Engineer: A tryptophan on one of the target's strands is the landmark of this site, with charged side chains nearby. The target is an EGF-like domain-containing protein from Paralvinella palmiformis, possibly just one domain of it, and the binder is an antibody Fv.

Target sequence: MKRCQQYCSIWEVKVGACGANVLCYNGATCIDTGNGWHTCSCPYGYTGARCGIAERVNFARHPKTTCIASSRISDDYRCEKTLDGSLQTSWVCNMRTVGQWLKVQFSGYIGVDEMKLWDRCHLRDQAKTAKLEFSDNSSFTVYGTCTGIQQSIICGYPISGIDFQPKPMPITEWIKLTVLQICGSDPNGNFGLHEVEIFGHFISK

Starting binder: VH: EVQLEESGPELVKPGASVKISCKASGYTFKYNLFNWLRQKPGQGLEWIGWVIERYTGYNEKFKDKATLTADTSSSIVYMHLSSLTSDDNAVYFCTRHGTEIPGFYWGEGTLLTVSS VL: DILMTQTPLSLPVSLGDQASISCRSSQSLKDDYDDTLLEWYLQKPGQSPTLLIYKVSDRASGVPDRFSGSGSGTDFTLKISRVEAEDLGVYYCFQAKKPPLTFGAGTKLEVK

Co-folded model of the target and the binder:
């Protein structure tokens, strides 16, 4: 900070709060608070004063997370409906067949410590077993509860799900879910999910 | 058997906030959808919103009044009501929607009285 | 929003009479699985409501056979074949199809 005579401009003082000497990490935005101080606006998945700390978040909700799927019954039931944070929307396949799949792609490497797959309400639309594959070549078989009790108050709100904590923790750029067995015996259902939750943190590679 | 134990009656001043709790037992808390409803004196029933784990949904009428949370480790759901006025005088029910049998299972209700 | 309209709002009866309560929804309550998400509740004085009927016509556990529900689409009826003293109170219809979840205004069943 420089002191000036009474006729000096005060150019340099607090305007430099987002100047060259201030570092916000991981692509964070520097914000001048207007009093000679700054804050770093952290992108999703980072925290700390300069956004240098990988935070445990739900990567399904990351703005750059994308998906593709084997099929969809319509655009209202596209795979992005599993990433939108709403239990009132769902991805629904266009047929009830073993081998339907969903692939979720991340913007970087993440360590995945927990997953949750939120079922649709009817047995005919749920997976009994599924395979989870990761880009580090790890894979796991996961098991649904096949609890197809339709809640009369809210059809579309899941009453069951698959909770899974992969061990050892995969480090991955993508996850692929493939249906191996379908719940129930009704041949007219369509496999789907309301939401996918993928908890973990960014990994530096 | 499902049991829902609501916190006791509340008497508060206008402008205050209150946090009403509902402890659930008898079922696995994790996959149970909980609702909050209210009934003003001599009137019918209004749905406020629902909570299941980290997910909530609100009646638009109450989105700026109520905040619903759940503590899975303690099997307690909460409703925080803010900026209370006499219009908020009511019995507030926590309910659980059944995982095996449809329909609401109701707590005994929490009487809220906002008086000057 | 789905509006639920009950008639009558007050229904005086003699014990042993049949009672009939009507409920109309402003939209179909049928979901993608062909279930109709209409429920009936009874609230006795000083008590919480209790479930009588779900999915239009399915009786909840412990509900006597004298209670029956019927209807389709947007028009629903609750019938009590022989009203008993324990049946007195306020009856509510309720839709579980679409938020905001909504109740009818209620029908007070009371002795003449």
């Amino acid at each position: 900070m420089k002191r000036c005579q009474q006729y000096c401009s005060i150019w340099e003082v607090k305007v430099g709060a987002c100047g060259a000497n201030v570092l916000c990490y991981n692509g964070a935005t520097c914000i001048d608070t207007g009093n000679g101080w700054h804050t770093c606006s952290c992108p999703y998945g980072y925290t700390g004063a300069r956004c240098g700390i990988a935070e445990r978040v739900n990567f399904a909700r990351h703005p750059k997370t994308t998906c593709i799927a084997s099929s969809r019954i319509s655009d209202d039931y596209r795979c992005e409906k599993t990433l939108d944070g709403s239990l009132q929307t769902s991805w629904v396949c266009n047929m009830r067949t073993v081998g339907q799949w969903l692939k979720v792609q991340f913007s970087g490497y993440i360590g995945v410590d927990e997953m949750k797959l939120w079922d649709r309400c009817h047995l005919r639309d749920q997976a009994k077993t599924a395979k989870l594959e990761f880009s580090d070549n790890s894979s796991f078989t996961v098991y649904g509860t096949c609890t197809g009790i339709q809640q009369s108050i809210i059809c579309g709100y899941p009453i069951s799900g698959i909770d899974f904590q992969p061990k050892p923790m995969p480090i991955t750029e993508w996850i692929k879910l493939t249906v191996l067995q379908i719940c129930g015996s009704d041949p007219n259902g369509n496999f789907g999910l309301h939401e996918v939750e993928i908890f973990g943190h960014f990994i530096s590679k | 058997e499902v049991q829902l134990e609501e916190s006791g009656p509340e008497l508060v001043k206008p402008g205050a906030s209150v946090k009403i709790s509902c402890k659930a037992s008898g079922y696995t808390f994790k996959y149970n959808l909980f609702n909050w409803l209210r009934q003003k004196p001599g009137q019918g029933l209004e749905w406020i919103g629902w909570v299941i784990e980290r997910y909530t949904g609100y009646n638009e009428k109450f989105k700026d009044k109520a905040t619903l949370t759940a503590d899975t480790s303690s099997s307690i759901v909460y409703m925080h009501l803010s900026s209370l006025t006499s219009d908020d005088n009511a019995v507030y029910f926590c309910t659980r929607h059944g995982t095996e049998i449809p329909g609401f299972y109701w707590g005994e209700g929490t009487l809220l009285t906002v008086s000057s | 929003d789905i509006l639920m309209t009950q008639t009558p709002l007050s229904l005086p009866v003699s014990l042993g009479d049949q009672a009939s309560i009507s409920c109309r929804s402003s939209q179909s309550l049928k979901d993608d699985y062909d279930d109709t998400l209409l429920e009936w509740y009874l609230q006795k004085p000083g008590q919480s409501p209790t479930l009588l009927i779900y999915k239009v016509s399915d009786r909840a556990s412990g509900v006597p056979d004298r209670f029956s529900g019927s209807g389709s689409g947007t028009d629903f009826t609750l019938k009590i074949s022989r009203v008993e003293a324990e049946d007195l109170g306020v009856y509510y219809c309720f839709q579980a199809k679409k938020p905001p979840l909504t109740f009818g205004a209620g029908t007070k069943l009371e002795v003449k």

Analyst: That tryptophan is Trp118, and the heavy chain (HC) starts with Tyr31, Ile52, Glu53 and Tyr55 against it. The light chain (LC) reaches target Ile153 and the stretch from Arg120 to Asp125. Numbering runs sequentially along each chain. Every structure and outcome here is computed, not measured.

Engineer: In the first trial, is the LC E39Q variant predicted to bind the target more strongly?

Analyst: Yes, it appears to bind more strongly, and it becomes the working design. LC Glu39, in CDR-L1, only grazes target Ser152, and glutamine makes no lasting contact. Removing a charge near the interface may help, but the contacts don't explain the gain.

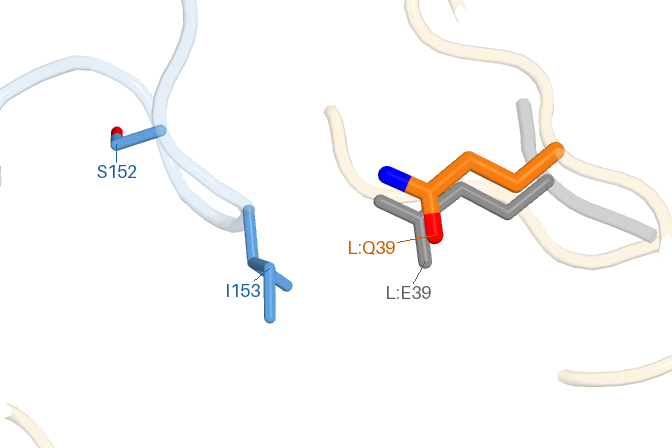
LC E39Q near target Ser152 and Ile153, with the old side chain gray, the new one orange and target residues blue. In every panel, a dashed line is a polar contact in that particular model; a bond that most other predictions lack is treated as absent in the text.

Engineer: Does HC F29W make the modelled binder stickier?

Analyst: No, about equally sticky, so phenylalanine stays. Neither ring at this CDR-H1 position keeps contact with the target, which probably leaves the extra bulk nothing to do.

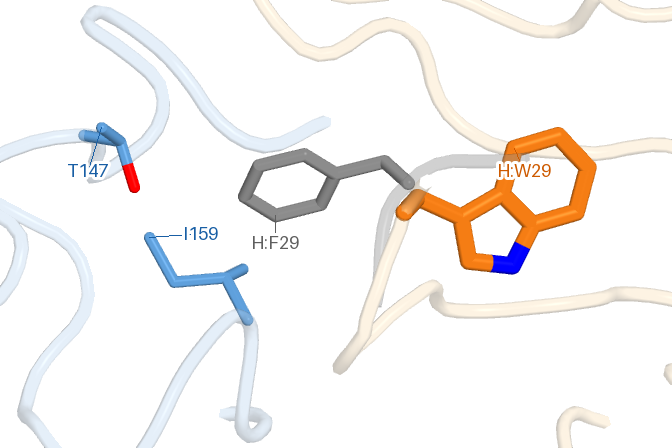
HC F29W with target Thr147 and Ile159.

Engineer: Is predicted binding stronger or weaker with HC Y31R + HC G98Y?

Analyst: Stronger, and both join the working design. In CDR-H1, Tyr31 lies against target Lys116 and Trp118 and hydrogen-bonds to Asp163 and the Gly161 backbone. Arginine still rests on Trp118, but forms a salt bridge with Asp163 and hydrogen bonds to the backbone of Leu117, Ile159 and Ile162. HC Thr28 also gains a backbone hydrogen bond to target Tyr157, and HC Leu33 meets target Ile159.

In CDR-H3, Gly98 only brushes target Ile149, and its replacement only brushes Tyr157. The long, positive arginine looks the likelier contributor, though the substitutions are not separated.

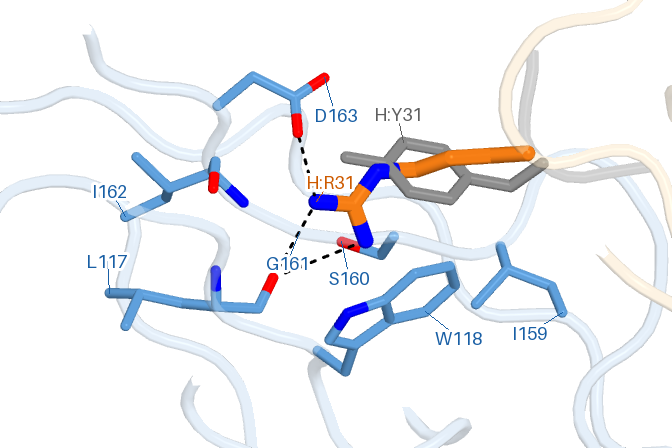
HC Y31R with target Leu117, Trp118 and Ile159 through Asp163.

Engineer: Is LC P99L expected to tighten binding?

Analyst: No, it appears to bind far more weakly, and it is set aside. Pro99, in CDR-L3, sits against target Ile153. The leucine variant yields no reliable binding arrangement, so there are no new contacts to explain the drop. Losing proline's rigidity may unsettle the loop in this sequence background.

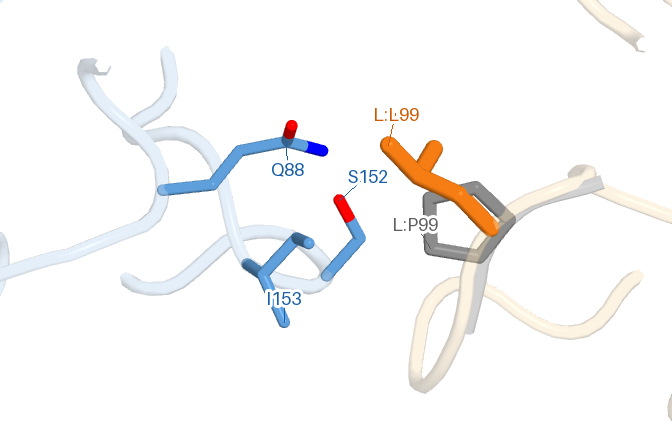
LC P99L laid onto the earlier design's pose, with target Gln88, Ser152 and Ile153.

Engineer: Does HC R31Y + HC H97N make the predicted binder stickier?

Analyst: No, less sticky, and neither is kept. Tyr31 touches target Trp118 and hydrogen-bonds to Asp163, but lacks arginine's salt bridge and backbone bonds. The HC Thr28 and Leu33 contacts go too. In CDR-H3, Asn97 lies against target Gly156 and Tyr157, giving up histidine's hydrogen bond to Gln151. Either substitution could contribute.

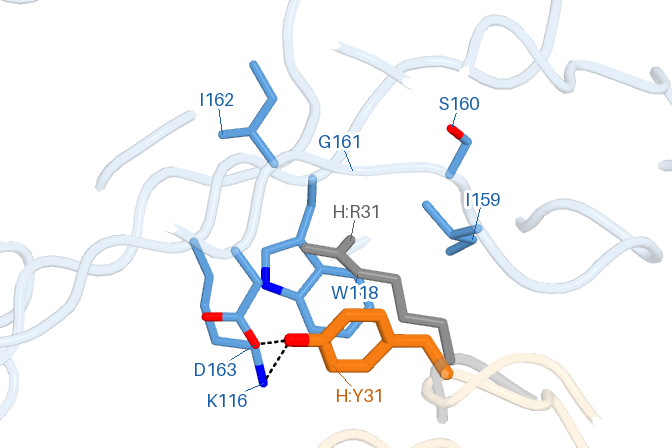
HC R31Y with target Lys116, Trp118 and Ile159 through Asp163.

Engineer: Which word fits the modelled binding of HC R31N + LC D32P, stronger or weaker?

Analyst: Weaker, so the working design stands. HC Asn31, short and neutral, offers just a hydrogen bond to target Lys116 in place of arginine's network. LC position 32 skims target Arg124 with either residue. The lost arginine is the likelier cause, although proline could also disturb CDR-L1.

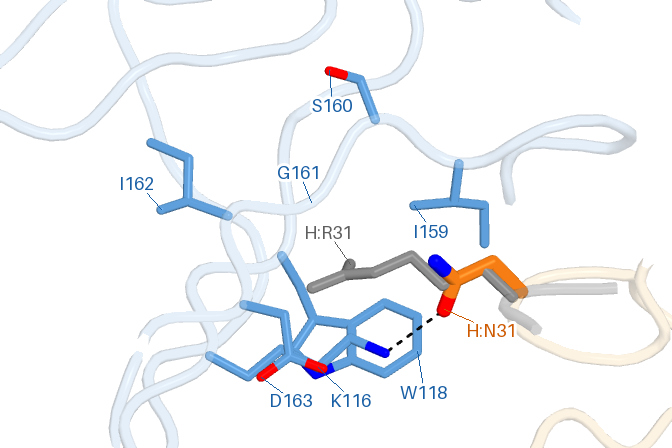
HC R31N with target Lys116, Trp118 and Ile159 through Asp163.

Engineer: Is the HC Y27R + HC I52Y variant predicted to bind more strongly?

Analyst: No, far more weakly, and it is dropped. Tyr27 rests on target Tyr157, whereas arginine finds no stable partner, and HC Thr28 and Asn32 lose Tyr157 as well. In CDR-H2, Ile52 fits against target Trp118 and Ile159, while the bulkier tyrosine keeps Trp118 but trades Ile159 for Pro158. Disturbed packing at either spot could be responsible.

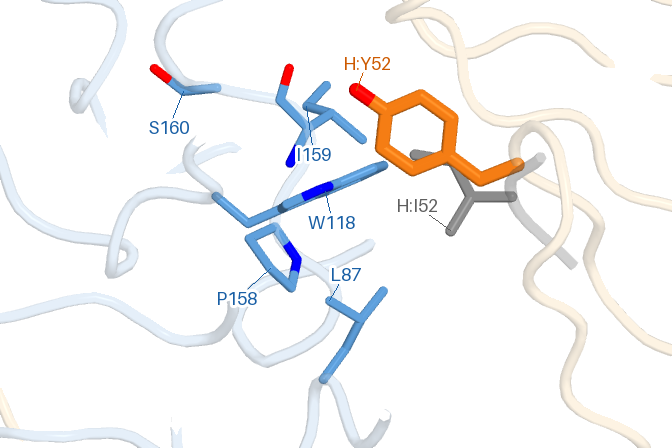
HC I52Y with target Leu87, Trp118, Pro158 and Ile159.

Engineer: Would HC R54H + LC D35P + LC L101D be expected to make it stickier?

Analyst: No, less sticky, and none carries forward. HC Arg54, though close to the positive target Lys116, forms a salt bridge with Glu197, which histidine hardly reaches. Both LC positions lose their faint contacts. The binder also shifts, costing HC Arg31 its bonds to the target backbone at Ile159 and Ile162. The salt bridge plausibly matters, but it isn't isolated.

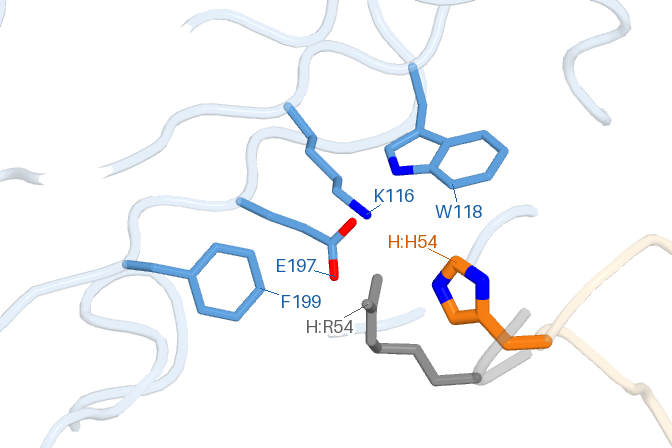
HC R54H with target Lys116, Trp118, Glu197 and Phe199.

Engineer: Stronger or weaker predicted binding for HC E53A + LC D31Q?

Analyst: Weaker, so both are left out. HC Glu53 pairs with target Lys116 and leans on Trp118, and alanine, short and uncharged, does neither. LC Gln31 meets target Gln150 more fully than aspartate does, but that apparently cannot offset the losses, which include CDR-H1 contacts with target Tyr157 and Ile159.

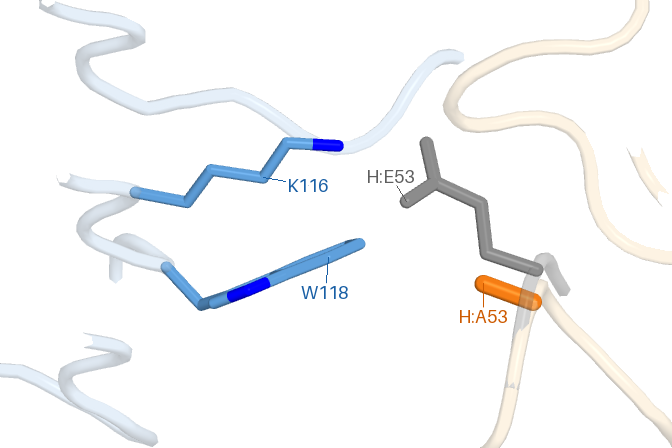
HC E53A with target Lys116 and Trp118.

Engineer: Do the predictions show tighter binding with HC Y55E + HC H97I?

Analyst: No, it appears far weaker, and the pair is discarded. Tyr55, in CDR-H2, covers target Gly85, Leu87 and Trp118 and hydrogen-bonds to Glu197, while His97 bonds to target Gln151. The variant has no trustworthy placement, so any reason is an inference. Glutamate would take a ring off a largely nonpolar patch and put negative charge near target Glu195 and Glu197. The isoleucine may share the blame.

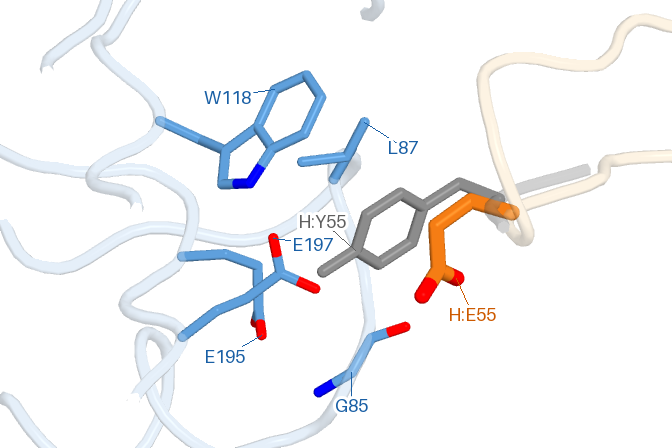
HC Y55E laid onto the earlier design's pose, with target Gly85, Leu87, Trp118, Glu195 and Glu197.

Engineer: Does HC I52V + HC G103P + LC Y33W make the modelled binder stickier?

Analyst: No, about equally sticky, and the working design is unchanged. HC Val52 keeps isoleucine's contacts with target Trp118 and Ile159, and HC Pro103 loses only a slight touch on Gln151. LC Trp33 still lies along target His122 and Arg124, without tyrosine's hydrogen bonds to Arg120 and Asp125. Those bonds may be dispensable, or offset by packing such as LC Leu101's new contact with target Ile153.

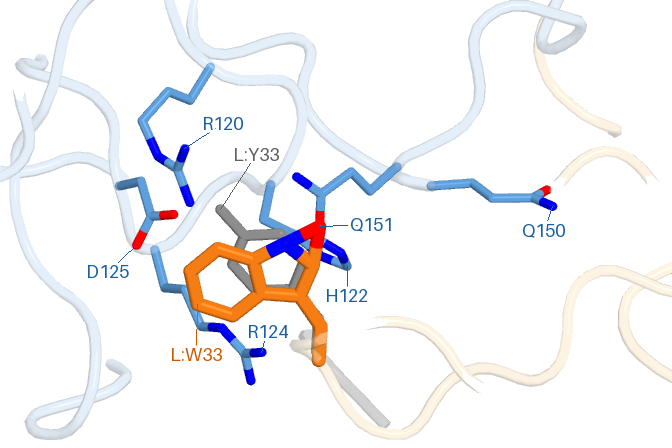
LC Y33W with target Arg120, His122, Arg124 and Asp125.

Engineer: For HC T28E + HC I52S + HC G103S, is computed binding stronger or weaker?

Analyst: Far weaker, and all are rejected. Glu28 loses threonine's backbone bond to target Tyr157. Small, polar Ser52 keeps target Ile159 but lets go of Trp118, and Ser103 merely grazes Ile153. The binder shifts, and HC Arg31 loses its backbone bond to target Ile159. Position 52 seems to suit a medium, branched hydrophobic residue, though every substitution there comes with others.

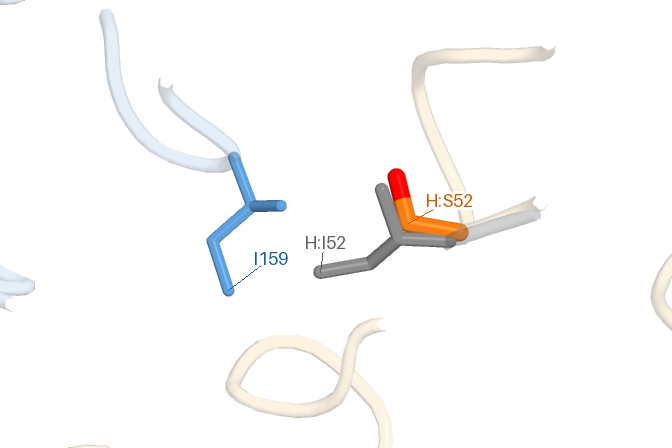
HC I52S with target Ile159, the old binder laid onto the new pose.

Engineer: Is the HC Y55F + HC H97T + LC P99L variant predicted to bind more strongly?

Analyst: Yes, it appears to, and this becomes the working design. HC Phe55 gives up the hydrogen bond to target Glu197 but covers the same patch and adds Glu195, suggesting that the ring matters more than the hydroxyl. HC Thr97 loses histidine's bond to target Gln151 and makes only light contact. LC Leu99 touches target Gln88 as well as Ile153.

Alone, that same leucine is predicted to be very damaging, so its effect seems to depend on the HC substitutions. The contacts don't show why, and no single change can take the credit.

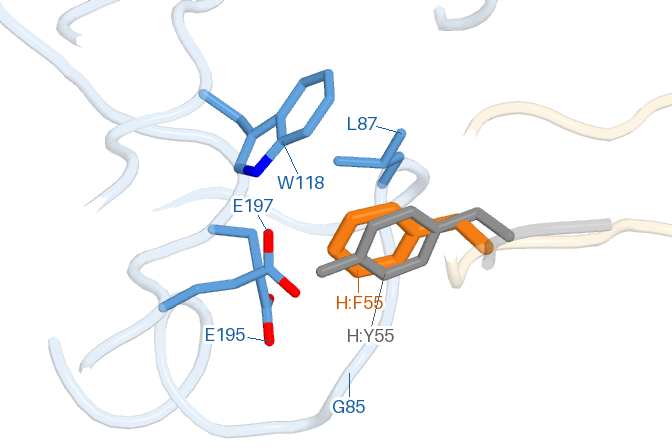
HC Y55F with target Gly85, Leu87, Trp118, Glu195 and Glu197.

Engineer: Is HC E100T + LC D35E predicted to make it stickier?

Analyst: No, about equally sticky, so neither is adopted. HC position 100, in CDR-H3, just brushes target Ile149 either way. The longer LC Glu35 reaches target Gln150 better, and HC Lys30 regains a salt bridge with target Asp163, yet these bring no clear benefit.

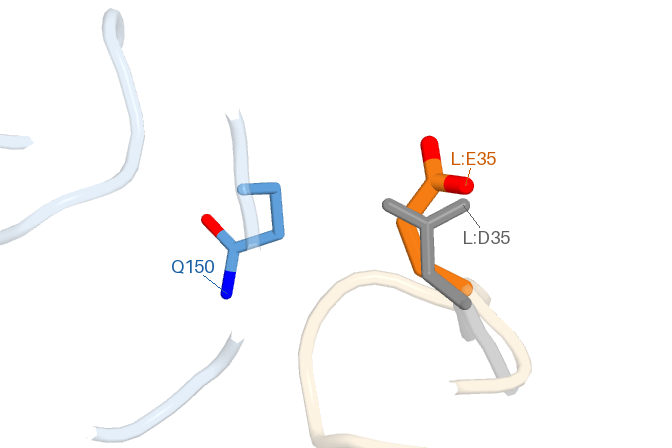
LC D35E with target Gln150.

Engineer: And modelled binding with HC N32H + LC D35E, stronger or weaker?

Analyst: Neither; about equal, and the working design stays. HC His32 touches target Pro158 where asparagine touches Tyr157, and LC Glu35 makes no consistent contact here. HC Pro102 picks up target Tyr157 as HC Thr99 releases it, and some packing on target Ile153 and Ile159 is lost. The changes seem to balance out.

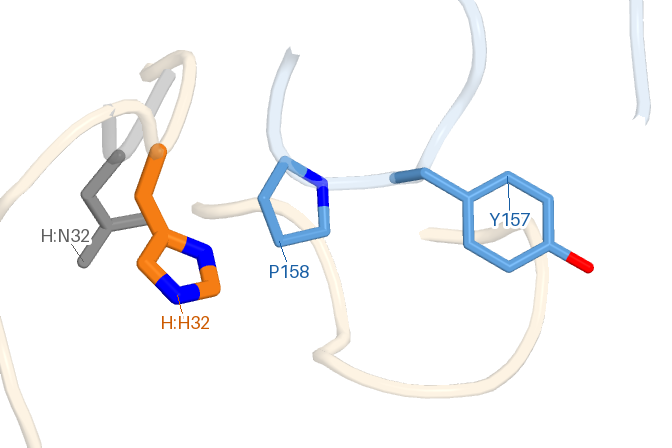
HC N32H with target Tyr157 and Pro158.

Engineer: Which design is best overall?

Analyst: The one carrying LC E39Q + HC Y31R + HC G98Y + HC Y55F + HC H97T + LC P99L. It is predicted to bind far better than the start, with moderate confidence in the modelled interface.

Final binder: VH: EVQLEESGPELVKPGASVKISCKASGYTFKRNLFNWLRQKPGQGLEWIGWVIERFTGYNEKFKDKATLTADTSSSIVYMHLSSLTSDDNAVYFCTRTYTEIPGFYWGEGTLLTVSS VL: DILMTQTPLSLPVSLGDQASISCRSSQSLKDDYDDTLLQWYLQKPGQSPTLLIYKVSDRASGVPDRFSGSGSGTDFTLKISRVEAEDLGVYYCFQAKKLPLTFGAGTKLEVK

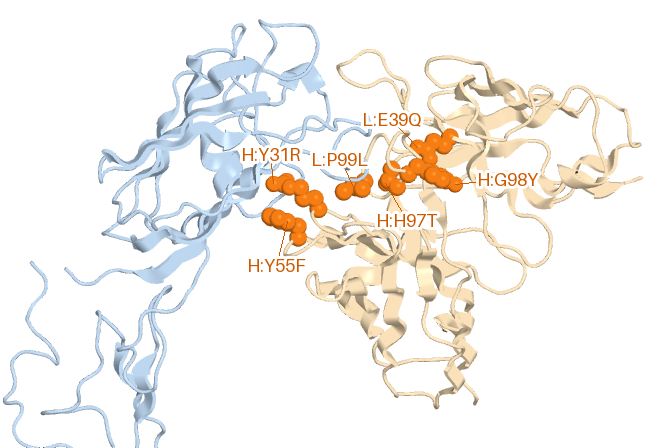
The whole final complex, with the target pale blue, the binder pale orange and side chains that differ from the start as orange spheres.

Engineer: So what does this target want from a binder?

Analyst: The predictions favor surrounding target Trp118 with CDR-H1 and CDR-H2. That means arginine at HC 31 to reach target Asp163 and the nearby backbone, isoleucine or valine at HC 52, and an aromatic ring at HC 55. They also favor matched charges, with HC Glu53 facing target Lys116 and HC Arg54 facing target Glu197, and keeping HC Tyr27 and Thr28 against target Tyr157. On the light chain, they prefer glutamine to glutamate at 39 and accept tyrosine or tryptophan at 33.

They disfavor variants that remove those charge pairs, put serine or tyrosine at HC 52, or place an acid at HC 55, though that evidence comes from combined substitutions. Leucine at LC 99 is favored only in the company of HC Phe55 and Thr97, so avoid introducing it alone.